# Binder mutations against an AraC family protein from Savagea

The target is an AraC family ligand binding domain-containing protein from Savagea.

Target sequence: MQKYHIPKQSKKVQAIIQSPPLHVMTVQLKEGEQLAKHQVGRHVLIIVREGRVIFEGESGTFPLTQDDVFHMHPDTPHSVTAVEDTQFFLIQYDE

Starting binder sequence: MTKEEMKRRIKELDAKVEAFKRKARETGDYSEEERRAATAYSYERNYILLEYLANGAKYEPPQ

The predicted pose of the binder on its target:
Amino acid sequence: MQKYHIPKQSKKVQAIIQSPPLHVMTVQLKEGEQLAKHQVGRHVLIIVREGRVIFEGESGTFPLTQDDVFHMHPDTPHSVTAVEDTQFFLIQYDE
Amino acid sequence: MTKEEMKRRIKELDAKVEAFKRKARETGDYSEEERRAATAYSYERNYILLEYLANGAKYEPPQ
Repeated sequence: MQKYHIPKQSKKVQAIIQSPPLHVMTVQLKEGEQLAKHQVGRHVLIIVREGRVIFEGESGTFPLTQDDVFHMHPDTPHSVTAVEDTQFFLIQYDE
Repeated sequence: MTKEEMKRRIKELDAKVEAFKRKARETGDYSEEERRAATAYSYERNYILLEYLANGAKYEPPQ
């Protein structure tokens, strides 16, 4: 069992756990900032810590808050827009 | 890293991951060491890509 501390002064992207088969990062975006369309070759879970963010993909548009867990299969193209100051966990895992 | 260094490293890591995937798909002949290395390349690529995009850059997928 291991506890990880998240620094208060995190970068825009901060690696928290880098131990395959599991990676956990925090992503921090100010209101209006975006991650341009991209994809990754892993399962991804998104859990919002604070704020509101929109994930857009071919299957639709997904506004997320702390009430949501969002999953993407490997190689799912998407873009991300922060509609207010937002921080979320980005969890990547292998099958 | 600068934006140009990130872009170059992302392309390099994508090529390494694709080379492993091609070998595995076409031959079925690879070591556990090769698989673990490709996994590590993939995680490094995804981390650098997120930093690159978070600073307003656009990504061009390999093709």

Every structure and every effect on binding described here is computed, not measured in an experiment.

## Helix 2 and the loop that follows it

What impact does Asn46→Asp/Tyr47→Trp/Ala54→Val have on the binding strength of the starting binder, the initial reference?

Prediction: Binding strength increases. On binder helix 2, Asp46 trades asparagine's hydrogen bond to target Gln92 for a salt bridge with target Arg42. Trp47 covers target Val13, Ala15 and Met25, as tyrosine does, while Val54 reaches beyond target Lys12 to Val13 and Leu35. Charge pairing and fuller nonpolar packing may both help, but no mutation can be credited alone. This design becomes the reference.

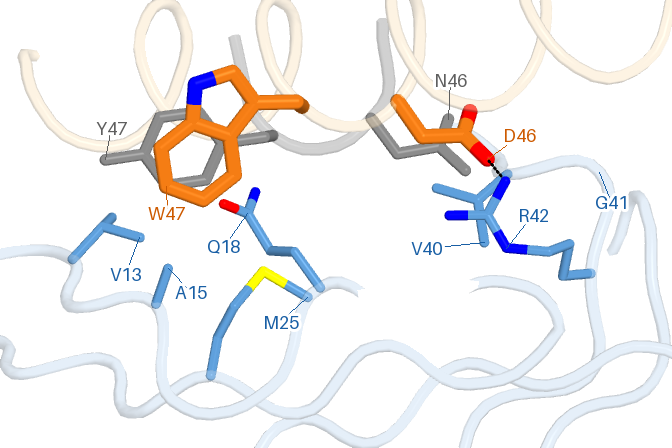
Tyr47→Trp and Asn46→Asp near target Val13, Met25 and Arg42, with old side chains gray, new ones orange and target residues blue. Throughout, dashed lines are the polar contacts of just the one model drawn; the description keeps to bonds found in a majority of the models.

How does Ala57→Val affect the thermodynamic favourability of binding?

Prediction: It goes down sharply. In the binder's loop, Ala57 only grazes target Ala36, whereas valine lies against target Glu33. Binder Leu53 loses target Leu35, and binder Tyr59 loses target His38, suggesting that the branched side chain displaces the loop. Ala57 stays.

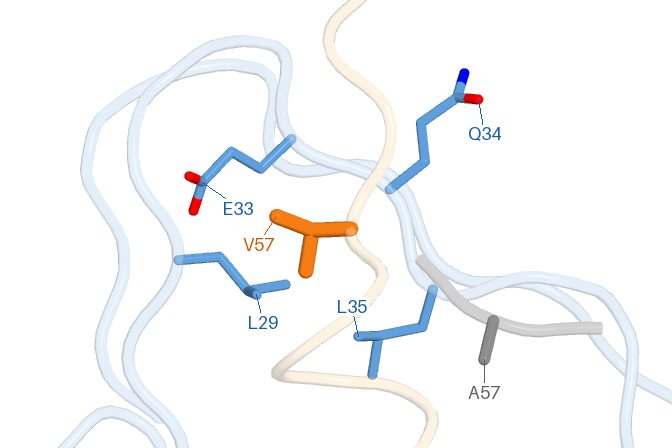
Ala57→Val near target Glu33 and Leu35, with the old binder laid onto the new pose.

What is the net effect on binding when the reference acquires Tyr43→Trp?

Prediction: A net gain. Tyr43, on helix 2, contacts target Pro20, His23 and Arg42 and hydrogen-bonds to Asp94. Tryptophan preserves all of this and adds target Pro21, Leu22, Gln92 and Tyr93. Its broader ring probably fills the site better while still offering a hydrogen-bond donor. Trp43 is carried forward.

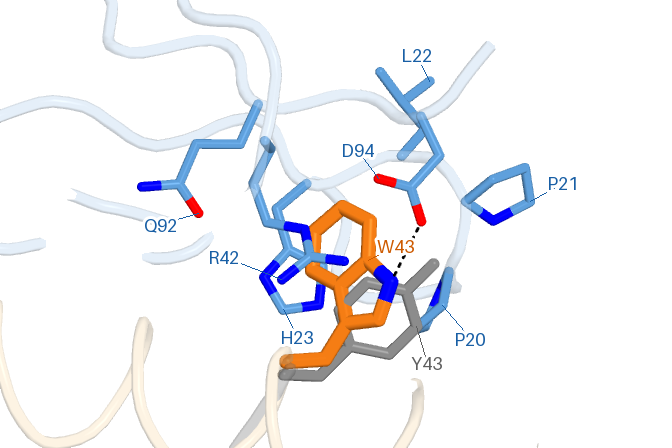
Tyr43→Trp among target Pro20, Pro21, His23, Gln92 and Asp94.

Does Thr39→Ile/Asp46→Ala/Leu50→Pro affect how the binder binds the target?

Prediction: It seems to: binding weakens. Binder residue 39 is marginal to the interface in either form. Ala46 gives up aspartate's salt bridge to target Arg42 and its hydrogen bond to the target Gly41 backbone. Pro50 retains target Val13, Met25 and Leu90 but loses Val27, and proline may also distort helix 2. Either loss could contribute, and the reference stands.

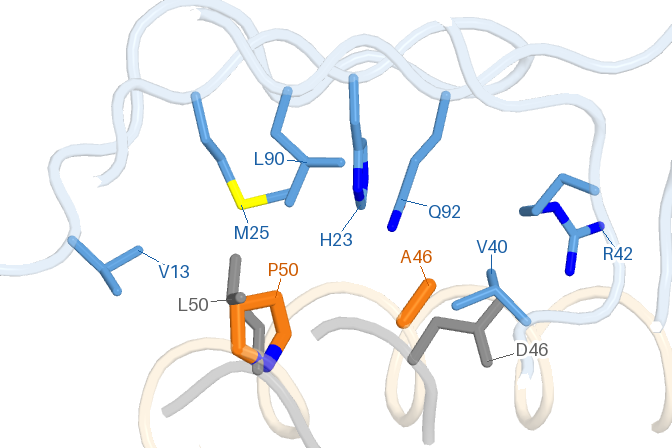
Leu50→Pro and Asp46→Ala with target Val13, Met25, Arg42 and Leu90.

What does Leu49→Tyr do to binding strength?

Prediction: Binding strength decreases greatly. Both side chains rest on target His38, but their neighbours on helix 2 suffer: Arg45 and Asp46 lose hydrogen bonds to the target backbone at Gln39 and Gly41, respectively. The larger ring may hold the helix away from this target loop. Leu49 is retained.

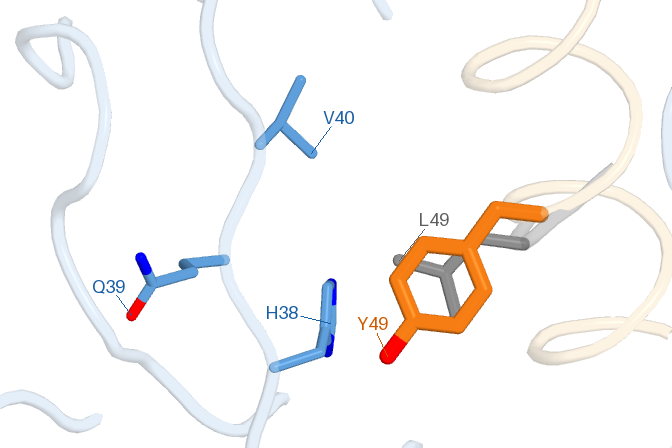
Leu49→Tyr beside target His38, Gln39 and Val40.

## Around target Arg42, Asp75 and Asp94

How is the favourability of binding affected by Ser42→Tyr/Glu51→Leu?

Prediction: It goes up. Binder Ser42 hydrogen-bonds to target Arg42; tyrosine instead lies across target Val40 and Gly41 and hydrogen-bonds to Asp75. Further along helix 2, Leu51 settles against target Val13, a nonpolar side chain that glutamate only brushes. Either mutation could supply the gain, and both enter the reference.

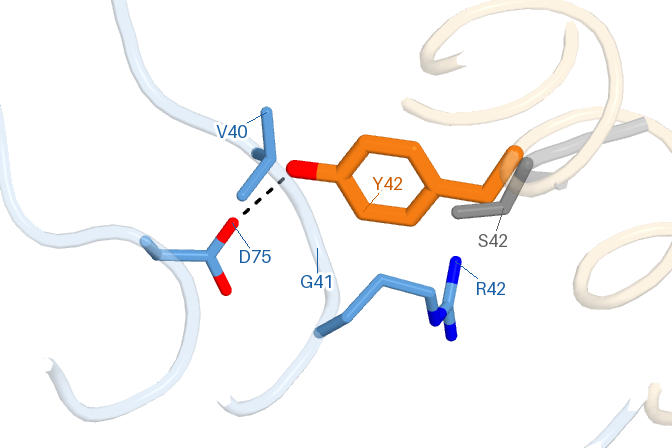
Ser42→Tyr with target Val40, Gly41, Arg42 and Asp75.

What is the net effect of altering the reference to Val17→Tyr/Trp43→Tyr/Tyr59→Phe?

Prediction: A large net loss in binding. Residue 17, on binder helix 1, has no lasting target contact before or after. Tyr43 keeps tryptophan's partners, including the hydrogen bond to target Asp94. In the binder's loop, residue 59 moves from target His38 to Glu31 and Gly32, and elsewhere binder Lys21 loses its salt bridge with target Asp75. The earlier comparison at position 43 suggests that tyrosine bears some of the cost, but its share is unclear. None of these mutations is kept.

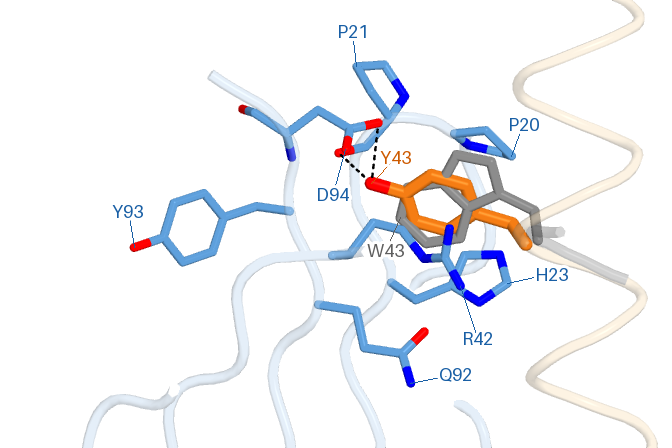
Trp43→Tyr among target Pro20, Pro21, His23 and Asp94.

Does Trp43→Phe make a difference to binding?

Prediction: It seems to: binding weakens markedly. Phenylalanine covers much the same surface but cannot hydrogen-bond to target Asp94, and binder Asp46 loses its salt bridge with target Arg42. Since tyrosine makes that hydrogen bond yet also trails tryptophan, the site probably rewards ring size and a donor together. Trp43 stays.

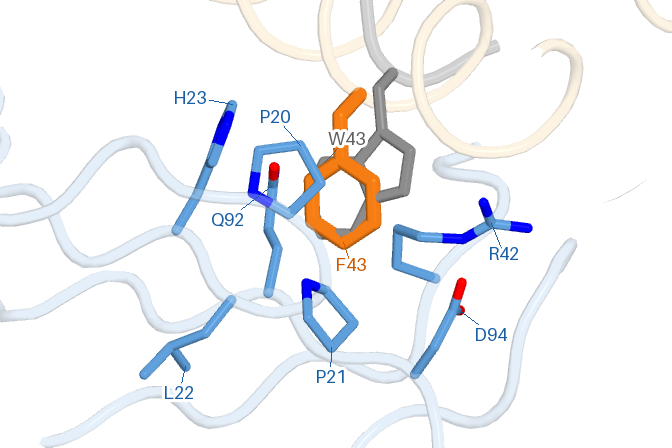
Trp43→Phe with target Pro20, His23, Arg42 and Asp94.

What impact does Asp46→Glu have on binding strength?

Prediction: Binding strength falls steeply. Glutamate keeps aspartate's contact with target Val40 and its bond to the Gly41 backbone, but misses the Arg42 salt bridge despite having the same charge. Binder Lys21 and Tyr42 also lose their bonds to target Asp75. The extra methylene may upset this whole polar network, which could explain why the Ala46 design, also lacking the Arg42 bridge, suffers less. Asp46 remains.

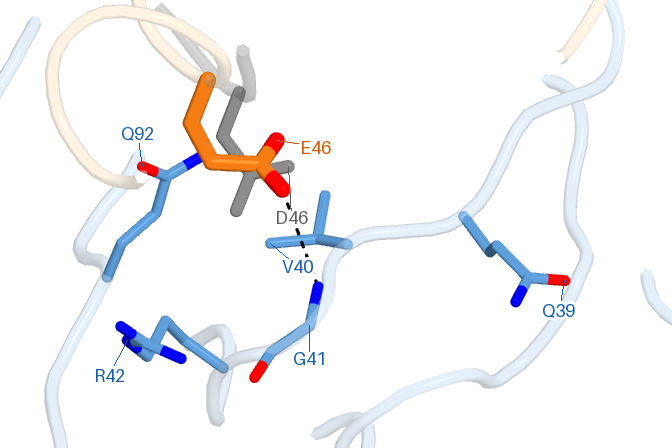
Asp46→Glu beside target Val40, Gly41 and Arg42.

How does the thermodynamic favourability of binding respond to Lys21→Glu?

Prediction: It goes down substantially. Lys21 reaches from binder helix 1 to form a salt bridge with target Asp75, whereas glutamate finds no stable partner and is probably repelled. More distant packing, including binder Tyr59 against target His38, also disappears. The reference keeps Lys21.

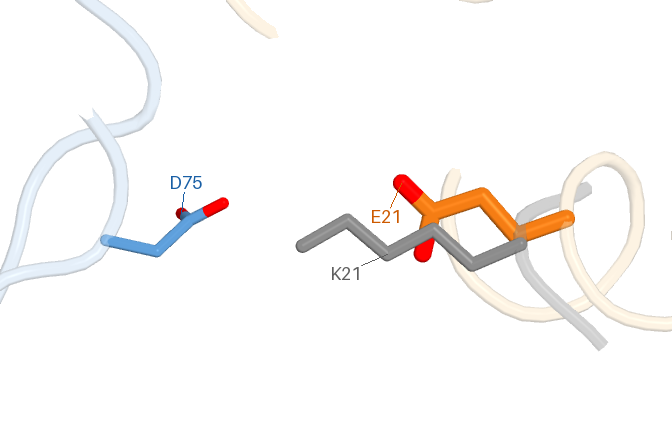
Lys21→Glu near target Asp75.

What net effect does Met6→Ala/Lys21→Leu/Trp43→Phe have on binding?

Prediction: A heavy net loss. This design cannot be placed reliably on the target, so its contacts are unknown. Binder Met6, on helix 1, has no persistent target contact in the reference. Leu21 cannot form a salt bridge with target Asp75, nor Phe43 a hydrogen bond with target Asp94, which makes both plausible causes. The design is set aside.

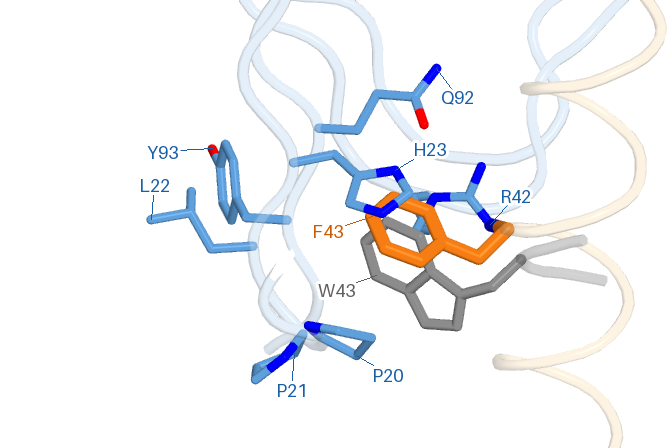
Trp43→Phe with target Pro20, His23, Gln92 and Tyr93.

## Along the contact face of helix 2

Does Asp46→Asn/Leu51→Ala/Val54→Ile change how the binder binds?

Prediction: Apparently so: binding weakens severely. The modelled placement is too uncertain to explain why. On chemical grounds, Asn46 lacks the charge that pairs with target Arg42, Ala51 offers less surface to target Val13, and Ile54 adds bulk where valine meets target Lys12, Val13 and Leu35. The reference is unchanged.

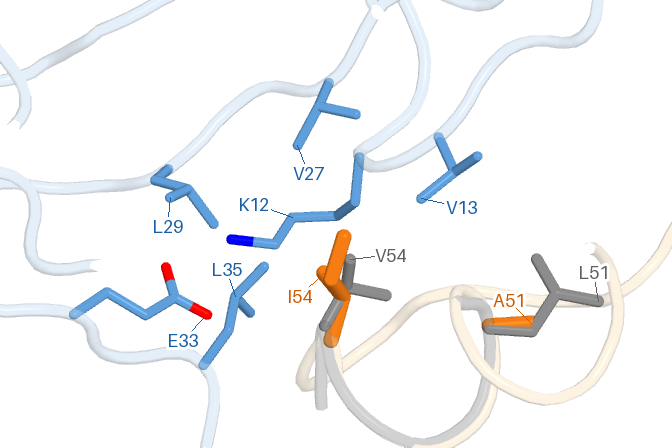
Val54→Ile and Leu51→Ala near target Lys12, Val13 and Leu35.

What happens to binding strength with Trp43→Asn?

Prediction: It decreases sharply. Asparagine touches target His23 and hydrogen-bonds to Arg42, but gives up Pro20, Pro21, Leu22, Gln92 and Asp94. A new polar bond apparently cannot repay the loss of so much ring packing. Trp43 is retained.

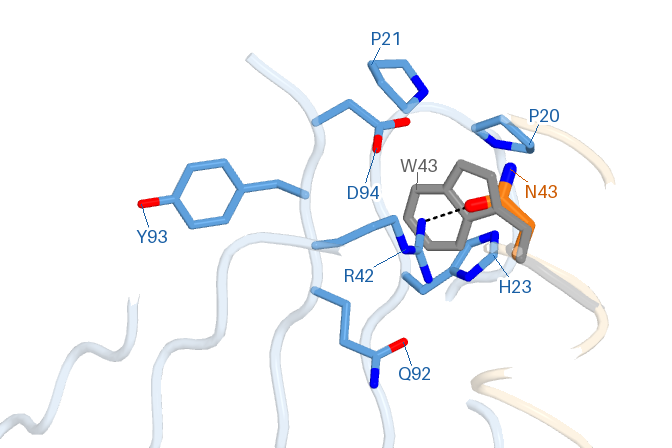
Trp43→Asn among target Pro20, His23, Arg42 and Asp94.

How does Val54→Tyr/Lys58→Arg affect the favourability of binding?

Prediction: It drops a long way. Tyr54 keeps valine's partners, adds target Val27, Gln28 and Leu29, and hydrogen-bonds to the Gln28 backbone. In the binder's loop, Arg58 rests on target Ala36, which lysine hardly reaches. Meanwhile binder Tyr42, Leu50 and Leu53 lose target Val40, Val27 and Leu35, respectively. Added bulk may unseat the helix, though the contacts do not clearly explain so large a drop. Neither mutation is adopted.

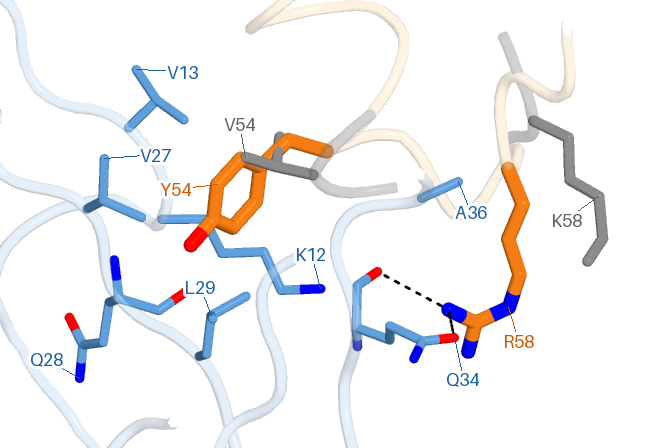
Val54→Tyr/Lys58→Arg with target Val13, Val27, Gln28 and Ala36.

What is the net result of giving the reference Trp43→Gln/Asp46→Gln?

Prediction: A large net loss in binding. No dependable structure of the complex emerges. The glutamines remove both the ring that spans target Pro20 to Asp94 and the charge that pairs with target Arg42, and flexible neutral amides probably replace neither. The reference stands.

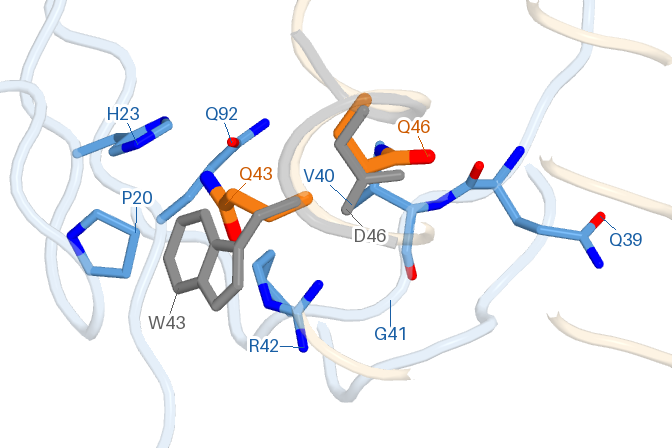
Trp43→Gln/Asp46→Gln laid onto the earlier design's pose, near target Pro20, His23, Val40 and Arg42.

Does Trp43→Phe/Asp46→His/Trp47→Tyr affect binding to the target?

Prediction: It seems to: binding becomes much weaker. Phe43 leaves target Pro20 and Asp94 for Gln18 and Met25. His46 hydrogen-bonds to target Gln92 in place of aspartate's bonds to Gly41 and Arg42, and Tyr47 keeps target Val13 and Met25 while exchanging Gln18 for Ala15. The binder's bonds to target Asp75 also vanish. This suggests a shifted helix, with no single mutation shown to be responsible. The design is not kept.

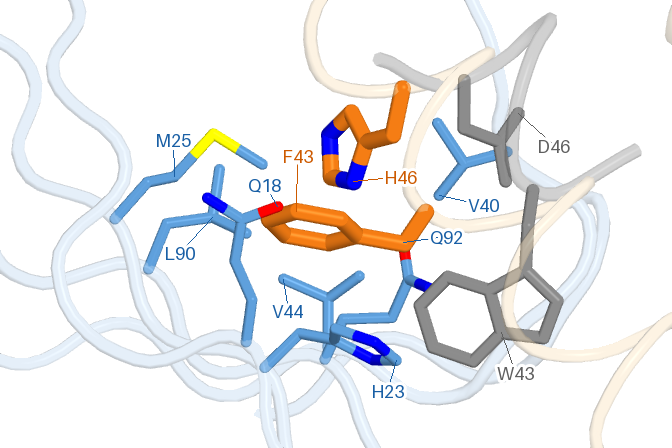
Trp43→Phe and Asp46→His with target Gln18, His23, Met25 and Gln92.

## The whole interface

The best design carries Ser42→Tyr/Tyr43→Trp/Asn46→Asp/Tyr47→Trp/Glu51→Leu/Ala54→Val. It is predicted to bind far better than the starting binder, and its interface is modelled with confidence.

Final binder sequence: MTKEEMKRRIKELDAKVEAFKRKARETGDYSEEERRAATAYYWERDWILLLYLVNGAKYEPPQ

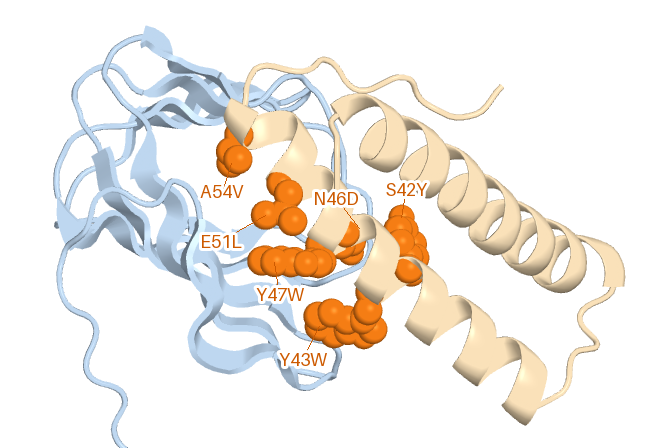
The final complex, with the target pale blue, the binder pale orange and side chains that differ from the start as orange spheres.

The predictions favour a helix anchored by tryptophan at binder position 43, offering a broad ring and a donor for target Asp94, and by aspartate at 46, whose length and charge suit target Gly41 and Arg42. Around these, binder Lys21 and Tyr42 supply a positive charge and a hydroxyl for target Asp75, and binder Arg45 bonds to the target Gln39 backbone.

Further along, they favour nonpolar side chains. Binder Trp47, Leu50, Leu51 and Val54 gather around target Val13 and the neighbouring strands, while binder Leu49, Leu53 and Tyr59 meet target His38. The individual contributions of Tyr42, Trp47, Leu51 and Val54 remain uncertain, since each arrives with other mutations.

The predictions argue against a smaller side chain at binder position 43, a longer one at 46, a negative charge at 21, and extra bulk at 49 or 57. Less directly, they discourage a neutral residue at 46, proline at 50 and anything larger than valine at 54. New contacts appear to help most when the existing salt bridges, backbone hydrogen bonds and nonpolar packing largely survive.